The target is an Amphi-Trp domain-containing protein.

Target sequence: MENVLLKSEEKKSRSDIVAFLKEIAVKIDSGTVKLVQGEQSLELVIPENLTFELKVEEKLKPNRPRKMQLEIELEWSEGEPSESVQLG

Starting antibody Fv, with heavy chain (HC) and light chain (LC) each numbered sequentially: VH: EVQLQQSGAEIVRSGASVKLSCAASGFNINKLLIHWVKQRPEQGLEWIGWIYPASGKTAYAPKFQGKATMTADTSSNTAYLQLSRLTSEDTAVYFCNGRPTSTITGENNYWGQGTTLTVSS VL: DVLMTQTPLSLPVSLGDQASISCRSSQSLDSLIEGASLEWYLQKPGQSPKLLIYKVSNRYSGVPDRFSGSGSGTDFTLKISRVEAEDLGVYYCFQSLVKPYTFGGGTKLEIK

Computed backbone of the complex, before any changes:
């Protein structure tokens, strides 16, 4: 089951996006990222080691320009030991 | 109702260690960042650090590295602050403060009542 | 470390007066992702601190509208439009943008 805790979709200039990503990088390095949207806030506690996924997609539709997507995904588990690799 | 109940006053000899507790009710501590704050007699507030019980991750102010150790027991819904090698400088009231990691309609901020620690020689 | 400087250290007032407390940070608290993580607390004798204002200007639940916060960058202000007896105590600003998190030195609001 998947629950969305916070979502934003905005058009931004390239320079605005760069500024935003630089600040996120500083916060990841510090160990926490706090995101605020209106009255809503979410504080993420970032572990030392994460799963990092980089994906580039193209979307092709008849009579439409090619659309491109760059996706950067960070994934981690909370509150549980890493999966045991044990052979019984 | 969310409450943070701290352990009772302590009088402890210089050089010893003490472990203070902060028990949460009405909210799962796995969904909180637990901060600890020190206040010396007639002085201001000092941030010690935080613990995230869900992962066990901590952050400490440099002044408290090696002095304070924060832990949590999610099964008892309780956070702990251990102070080692006590000196008179450790005589203070210690507060825990719980902040949900996710809020929908604003900030939520819960304080324990404080624990007074007196370090005797 | 981010130094939080409050002025005045002591603020004597008569009931019904307007009160204004300043908090200055040694570096900007502006943030594109967190908002300004600047809070105001009131601590009465023998009690834990109580949150009044979060994210510079938002009143915490149950806080009267005579309290207002404002500011940006390095300069922040808490105002009380009509001081009541229950408002007396020590006020602290607090930043949680840059570790270690830091409190201001406090401002004692007291009767003349």

Every structure and binding effect here is a computed estimate, and none has been measured.

Is LC Y54L worth making, given that this framework tyrosine only grazes target E39? Not for binding; no change is expected. Leucine makes no steady contact, and although some HC polar contacts also lapse, the ring seems dispensable. The starting design remains the baseline.

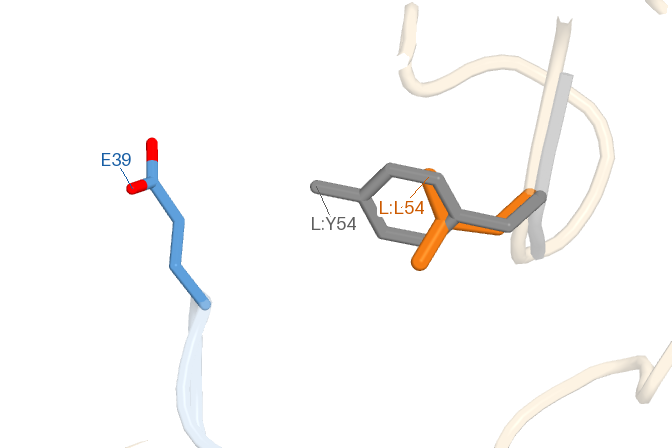
LC Y54L beside target E39, with the old side chain gray, the new one orange and the target blue. Here and below, any dashes link polar atoms that lie close in one sampled model; the discussion ignores those that don't recur across predictions.

LC K99, in CDR-L3, hydrogen-bonds to target T32 and the backbone of S30. Which binds more strongly, LC K99Q or the baseline? The candidate is predicted to, and it becomes the baseline. Glutamine only brushes those residues, while HC W50 gains packing on target G31. Shedding a positive charge near target K27 may outweigh the lost bonds.

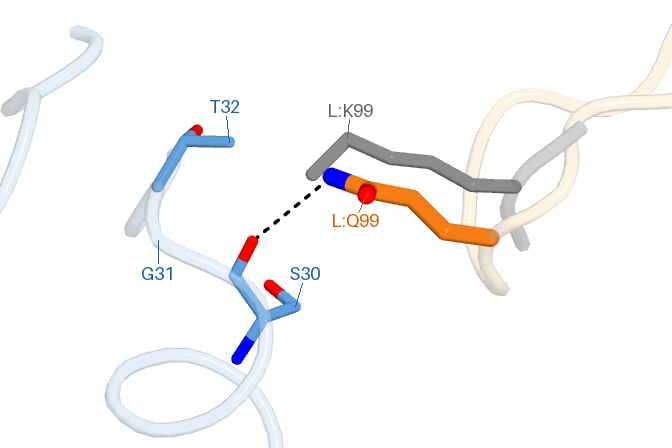
LC K99Q with target S30, G31 and T32.

HC A54 makes a backbone hydrogen bond with target G79, HC S102 skims S41 and L42, and LC S31 hydrogen-bonds to E23. Does HC A54M/S102T with LC S31G make a weaker or stronger binder? Weaker, by prediction, so it is dropped. Methionine packs on target E78 and G79, and threonine on L42, but the bonds from HC 54 and LC 31 disappear. The added packing may not repay them.

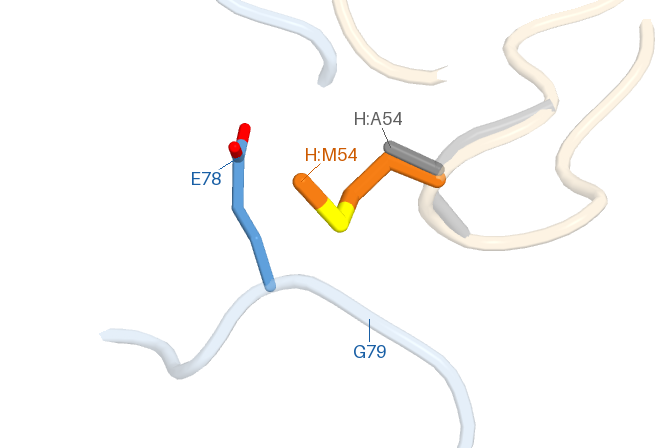
HC A54M with target E78 and G79.

In CDR-H3, HC S102 lies lightly against target S41 and L42, and HC T105 and G106 against E39. Is HC S102P/T105A/G106K better or worse than the baseline? Predicted binding is worse, and the candidate is set aside. Proline packs on target L5, alanine grazes S41 and lysine forms a salt bridge with E39, but the loop loses backbone bonds to S41 and E43. Proline, rigid and lacking an amide hydrogen, is a plausible but unproven cause.

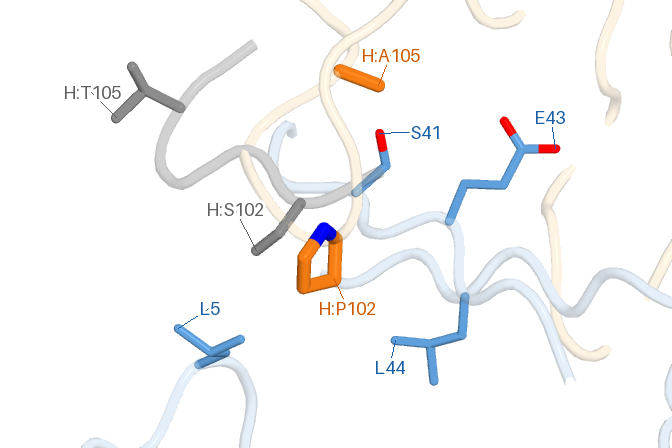
HC S102P/T105A with target L5, S41, E43 and L44, the old binder laid onto the new pose.

HC K57, in CDR-H2, packs on target V45 and forms a salt bridge with E48, while HC T101 bonds to E43 backbone to backbone. How would you sum up HC K57Q/T101V? Enhanced binding is predicted, making this the new baseline. Glutamine hydrogen-bonds to the backbone of target I46, and valine packs on E43. HC S102 now bonds to target E43 and E78, as HC T103 releases S41. The loop may sit better along the target strand, though neither mutation can be credited alone.

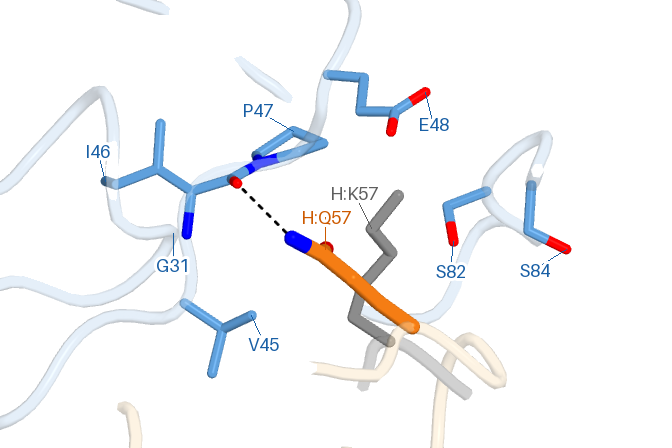
HC K57Q with nearby target residues, including V45, I46 and E48.

What does HC I104L do, where the CDR-H3 isoleucine packs on target Q40? Nothing notable; predicted binding holds steady and the baseline stays. Leucine packs on target Q40 and S41, suggesting that either branched hydrophobic shape fits.

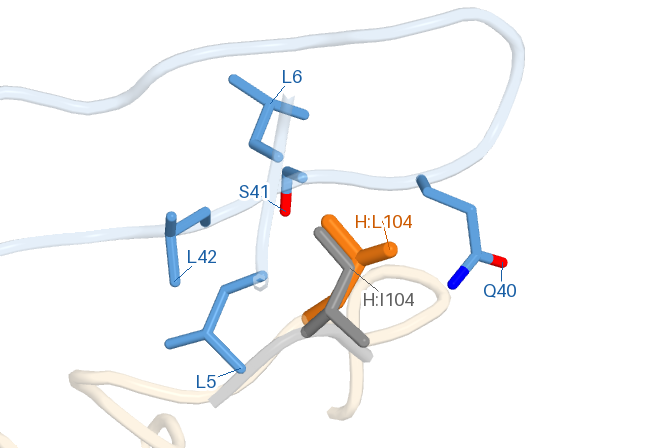
HC I104L with target L5, L6, Q40, S41 and L42.

LC S31, in CDR-L1, hydrogen-bonds to E23 on the target's helix. Is LC S31Y worth trying? Probably not; binding is predicted to fall sharply, and serine stays. Tyrosine packs on E23 without the bond, and neighboring LC L32 loses its packing on target F20. Glycine also lost this bond in a weaker candidate, so the position appears to want a small hydrogen-bond donor.

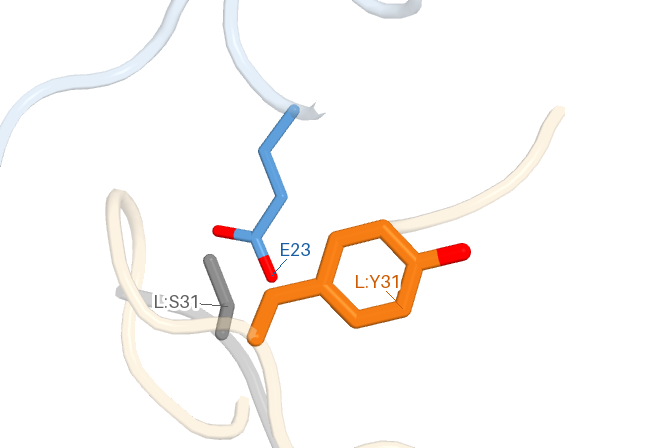
LC S31Y with target E23.

HC T105 makes a backbone bond with target S41. LC I33 packs on F20, E23, I24 and K27 and makes a backbone bond with V36. How does HC T105G with LC I33L rank against the baseline? They look equivalent in the model, so neither mutation is kept. Glycine bonds to the backbone of target E39 instead, while leucine preserves the isoleucine's contacts and adds L35. This hydrophobic patch seems to accept either isomer.

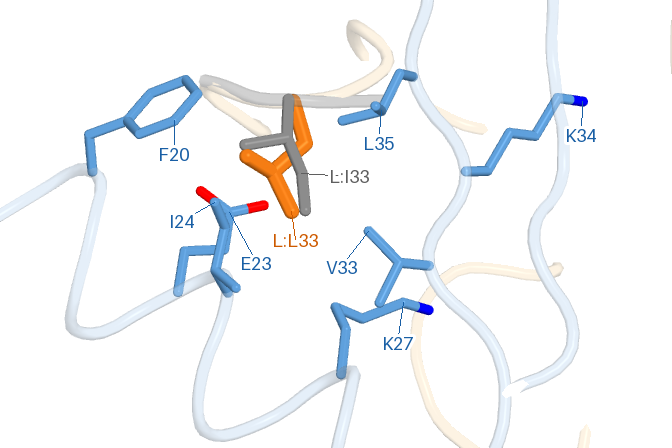
LC I33L with target F20, E23, I24, K27, V33, K34 and L35.

HC V101 packs on target E43, and LC N58, in CDR-L2, just reaches E39. Does HC V101H with LC N58T weaken or strengthen binding? It is predicted to weaken it, and is discarded. Histidine packs on target L44 and V45 and bonds to the V45 backbone, while threonine has no steady contact. HC S102 loses its bond to target E78 and HC T105 its bond to S41, so the bulkier ring may displace the loop.

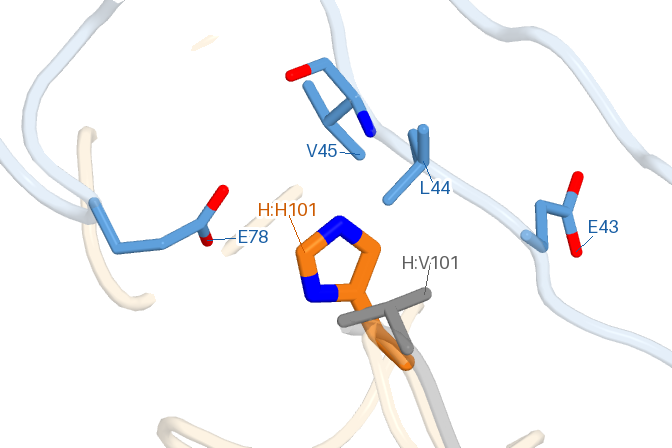
HC V101H with target E43, L44, V45 and E78.

HC S55, in CDR-H2, makes glancing contact with target G79. Is HC S55N better or worse than the baseline? They are comparable in predicted binding, and serine stays. Asparagine brushes target G79, E80 and P81, apparently too lightly to matter.

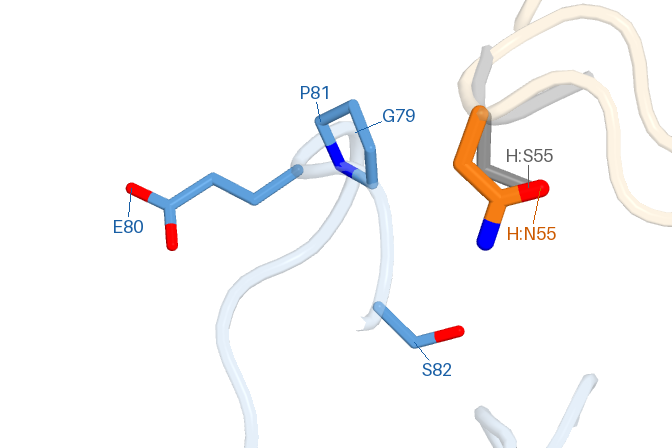
HC S55N with target G79, E80, P81 and S82.

HC Q57 bonds to the backbone of target I46, and HC V101 packs on E43. LC L32 packs on A19 and F20, and its backbone bonds to E23. What is the net effect of HC Q57P/V101L with LC L32Y? Reduced binding is expected, so the baseline stands. Tyrosine keeps the old contacts, and the new leucine packs on target E43 and bonds to its backbone. Proline packs on V45 but gives up the I46 bond, and HC S102 loses its bonds, which points tentatively to the HC mutations.

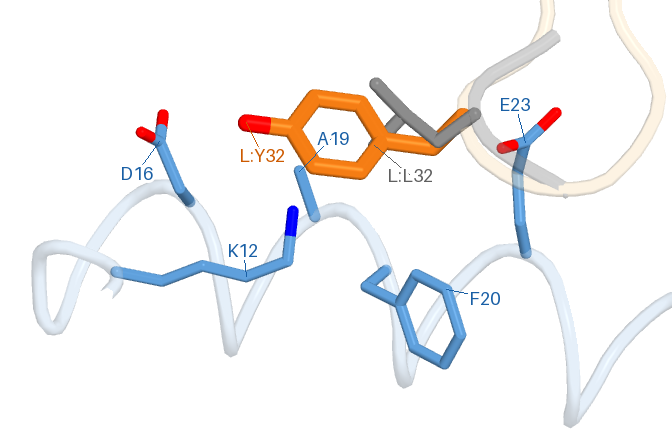
LC L32Y with target K12, D16, A19, F20 and E23.

HC T103 skims target S41 and L42, and HC T105 pairs with the S41 backbone. What does HC T103Q/T105Q do to binding? Little, by prediction, and it is not adopted. HC Q103 takes over the S41 bond and HC Q105 packs on target E39. The loop seems able to swap backbone partners at little cost.

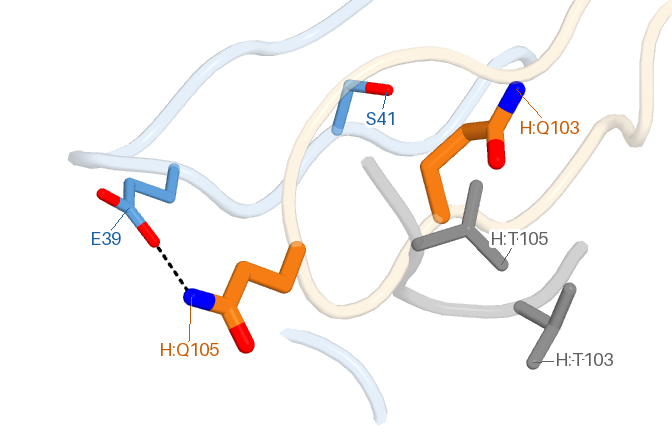
HC T103Q/T105Q with target E39 and S41, the old binder laid onto the new pose.

HC S102 bonds to target E78 and the E43 backbone, while LC L32 rests on A19 and F20. Is HC S102A with LC L32Y worthwhile? Not for binding; no change is expected, and the baseline holds. Alanine keeps the backbone bond but loses E78, and tyrosine again preserves the leucine's contacts. The serine hydroxyl therefore looks optional, and this tyrosine is an unlikely cause of the earlier decline.

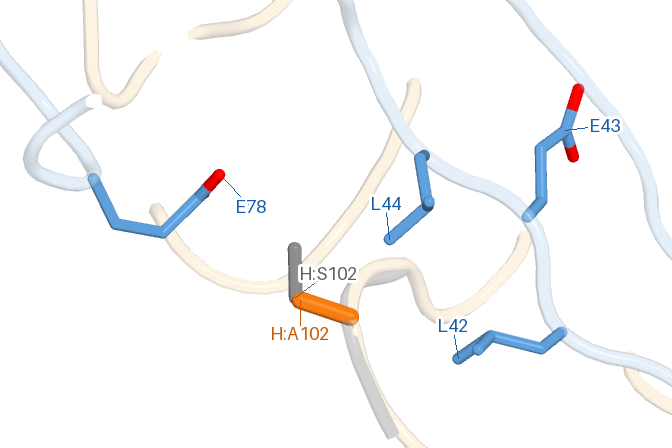
HC S102A with target L42, E43, L44 and E78.

HC I104 packs on target Q40. In CDR-L3, LC S96 grazes K27, and LC Y101 grazes K27 and T32. Which binds more strongly, the baseline or HC I104M with LC S96N/Y101W? The baseline is predicted to, and it is retained. Methionine still packs on target Q40, asparagine brushes K27 and K34, and tryptophan finds no steady contact. CDR-H3 rearranges its bonds much as in neutral candidates, so the contacts do not explain the loss.

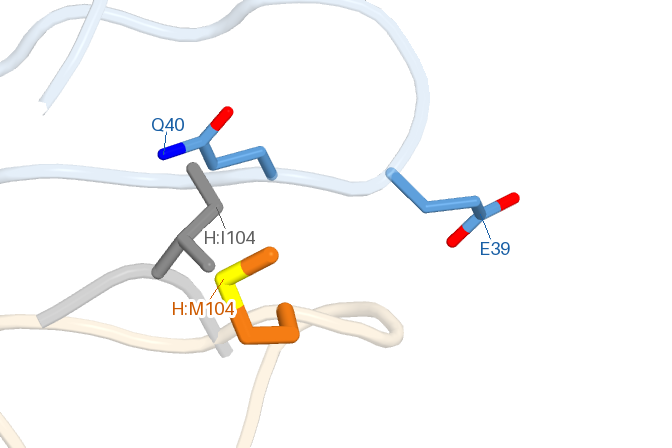
HC I104M with target E39 and Q40, the old binder laid onto the new pose.

HC S55 and G106 lightly touch target G79 and E39 respectively. LC K55, in CDR-L2, packs on V36 and bonds to the G38 backbone. Is HC S55N/G106K with LC K55Q a weaker or stronger binder? Stronger, in the prediction, and it becomes the baseline. Asparagine packs on target P81, lysine forms a salt bridge with E39, and glutamine keeps the V36 packing. LC N58 also settles against E39. Moving a positive charge toward that glutamate may help, but HC S55N was neutral alone and HC G106K appeared in a weaker candidate, so credit stays with the set.

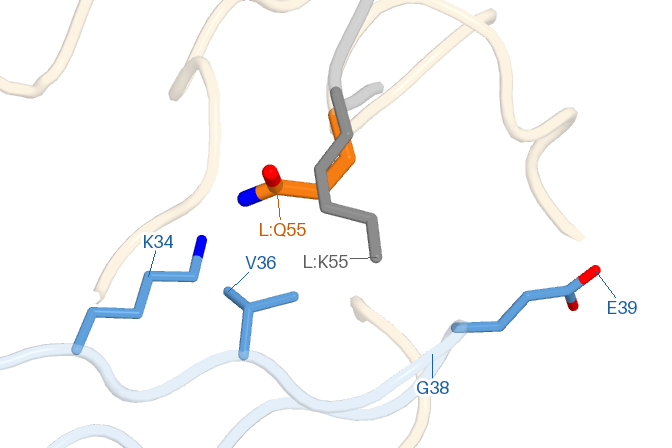
LC K55Q with target K34, V36, G38 and E39.

LC Y54 still only grazes target E39. Is LC Y54L better or worse on this baseline? The two are comparable in predicted binding, and tyrosine stays. Leucine again makes no steady contact, and LC N58 loses its packing on E39, suggesting that neither contact contributes much.

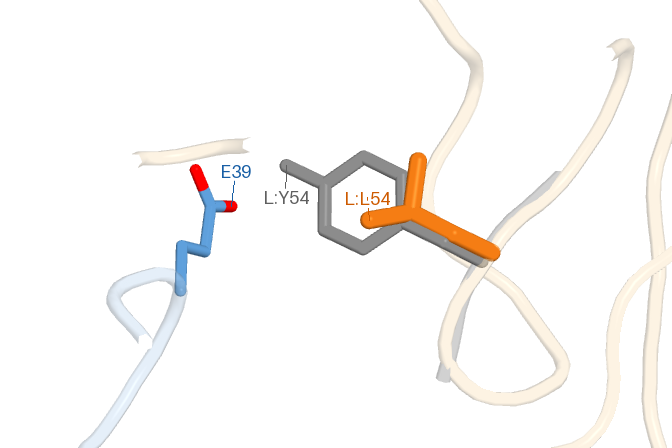
LC Y54L with target E39.

LC G35, in CDR-L1, brushes target V36, and LC N58 packs on E39. How would you sum up LC G35N/N58Q? Binding is predicted to be unaltered, so the pair is left out. Both new side chains keep the old contacts, and although LC E34 loses some contact with target K27 and K34, these positions seem tolerant.

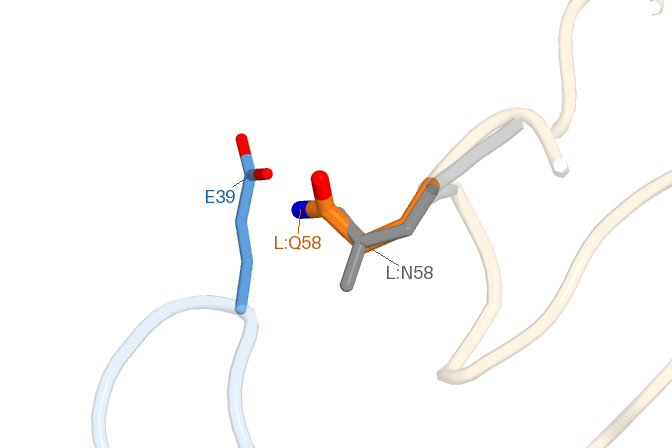
LC N58Q with target E39.

The best design carries HC S55N/K57Q/T101V/G106K and LC K55Q/K99Q. It is predicted to bind far better than the starting design, with moderate confidence in the modelled interface.

Final sequence: VH: EVQLQQSGAEIVRSGASVKLSCAASGFNINKLLIHWVKQRPEQGLEWIGWIYPANGQTAYAPKFQGKATMTADTSSNTAYLQLSRLTSEDTAVYFCNGRPVSTITKENNYWGQGTTLTVSS VL: DVLMTQTPLSLPVSLGDQASISCRSSQSLDSLIEGASLEWYLQKPGQSPKLLIYQVSNRYSGVPDRFSGSGSGTDFTLKISRVEAEDLGVYYCFQSLVQPYTFGGGTKLEIK

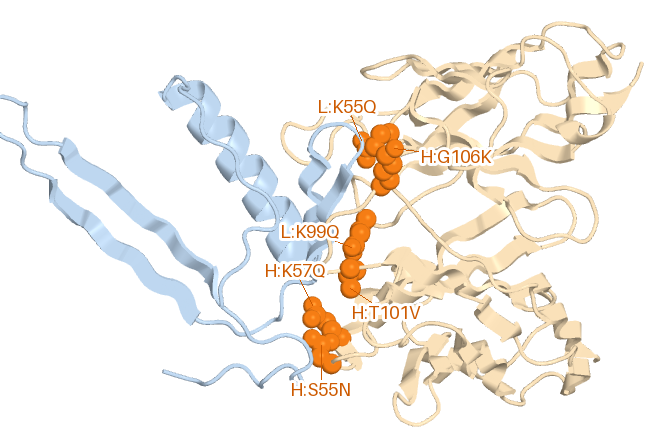
The final complex, target pale blue and binder pale orange, with side chains that differ from the start as orange spheres.

Against this target's helix, the predictions favor a small hydrogen-bond donor at LC 31 for target E23, leucine or tyrosine at LC 32 over A19 and F20, and isoleucine or leucine at LC 33 against F20 and I24. Along the target's Q40 to V45 strand, they favor a CDR-H3 free to make backbone bonds, with compact valine at HC 101, serine or alanine at HC 102, and a branched hydrophobe at HC 104. HC W50 and Y52, never varied, supply aromatic packing on target T32 and V45.

The best model pairs opposite charges: LC E34 with target K27, HC E107 with K34, and HC K106 with E39. Glutamine is favored over lysine at LC 99 and, within combined mutations, at HC 57 and LC 55. The clearest thing to avoid is a bulky ring at LC 31. Proline at HC 57 or 102 and larger side chains at HC 101 are also suspect, though each was tried only alongside other mutations.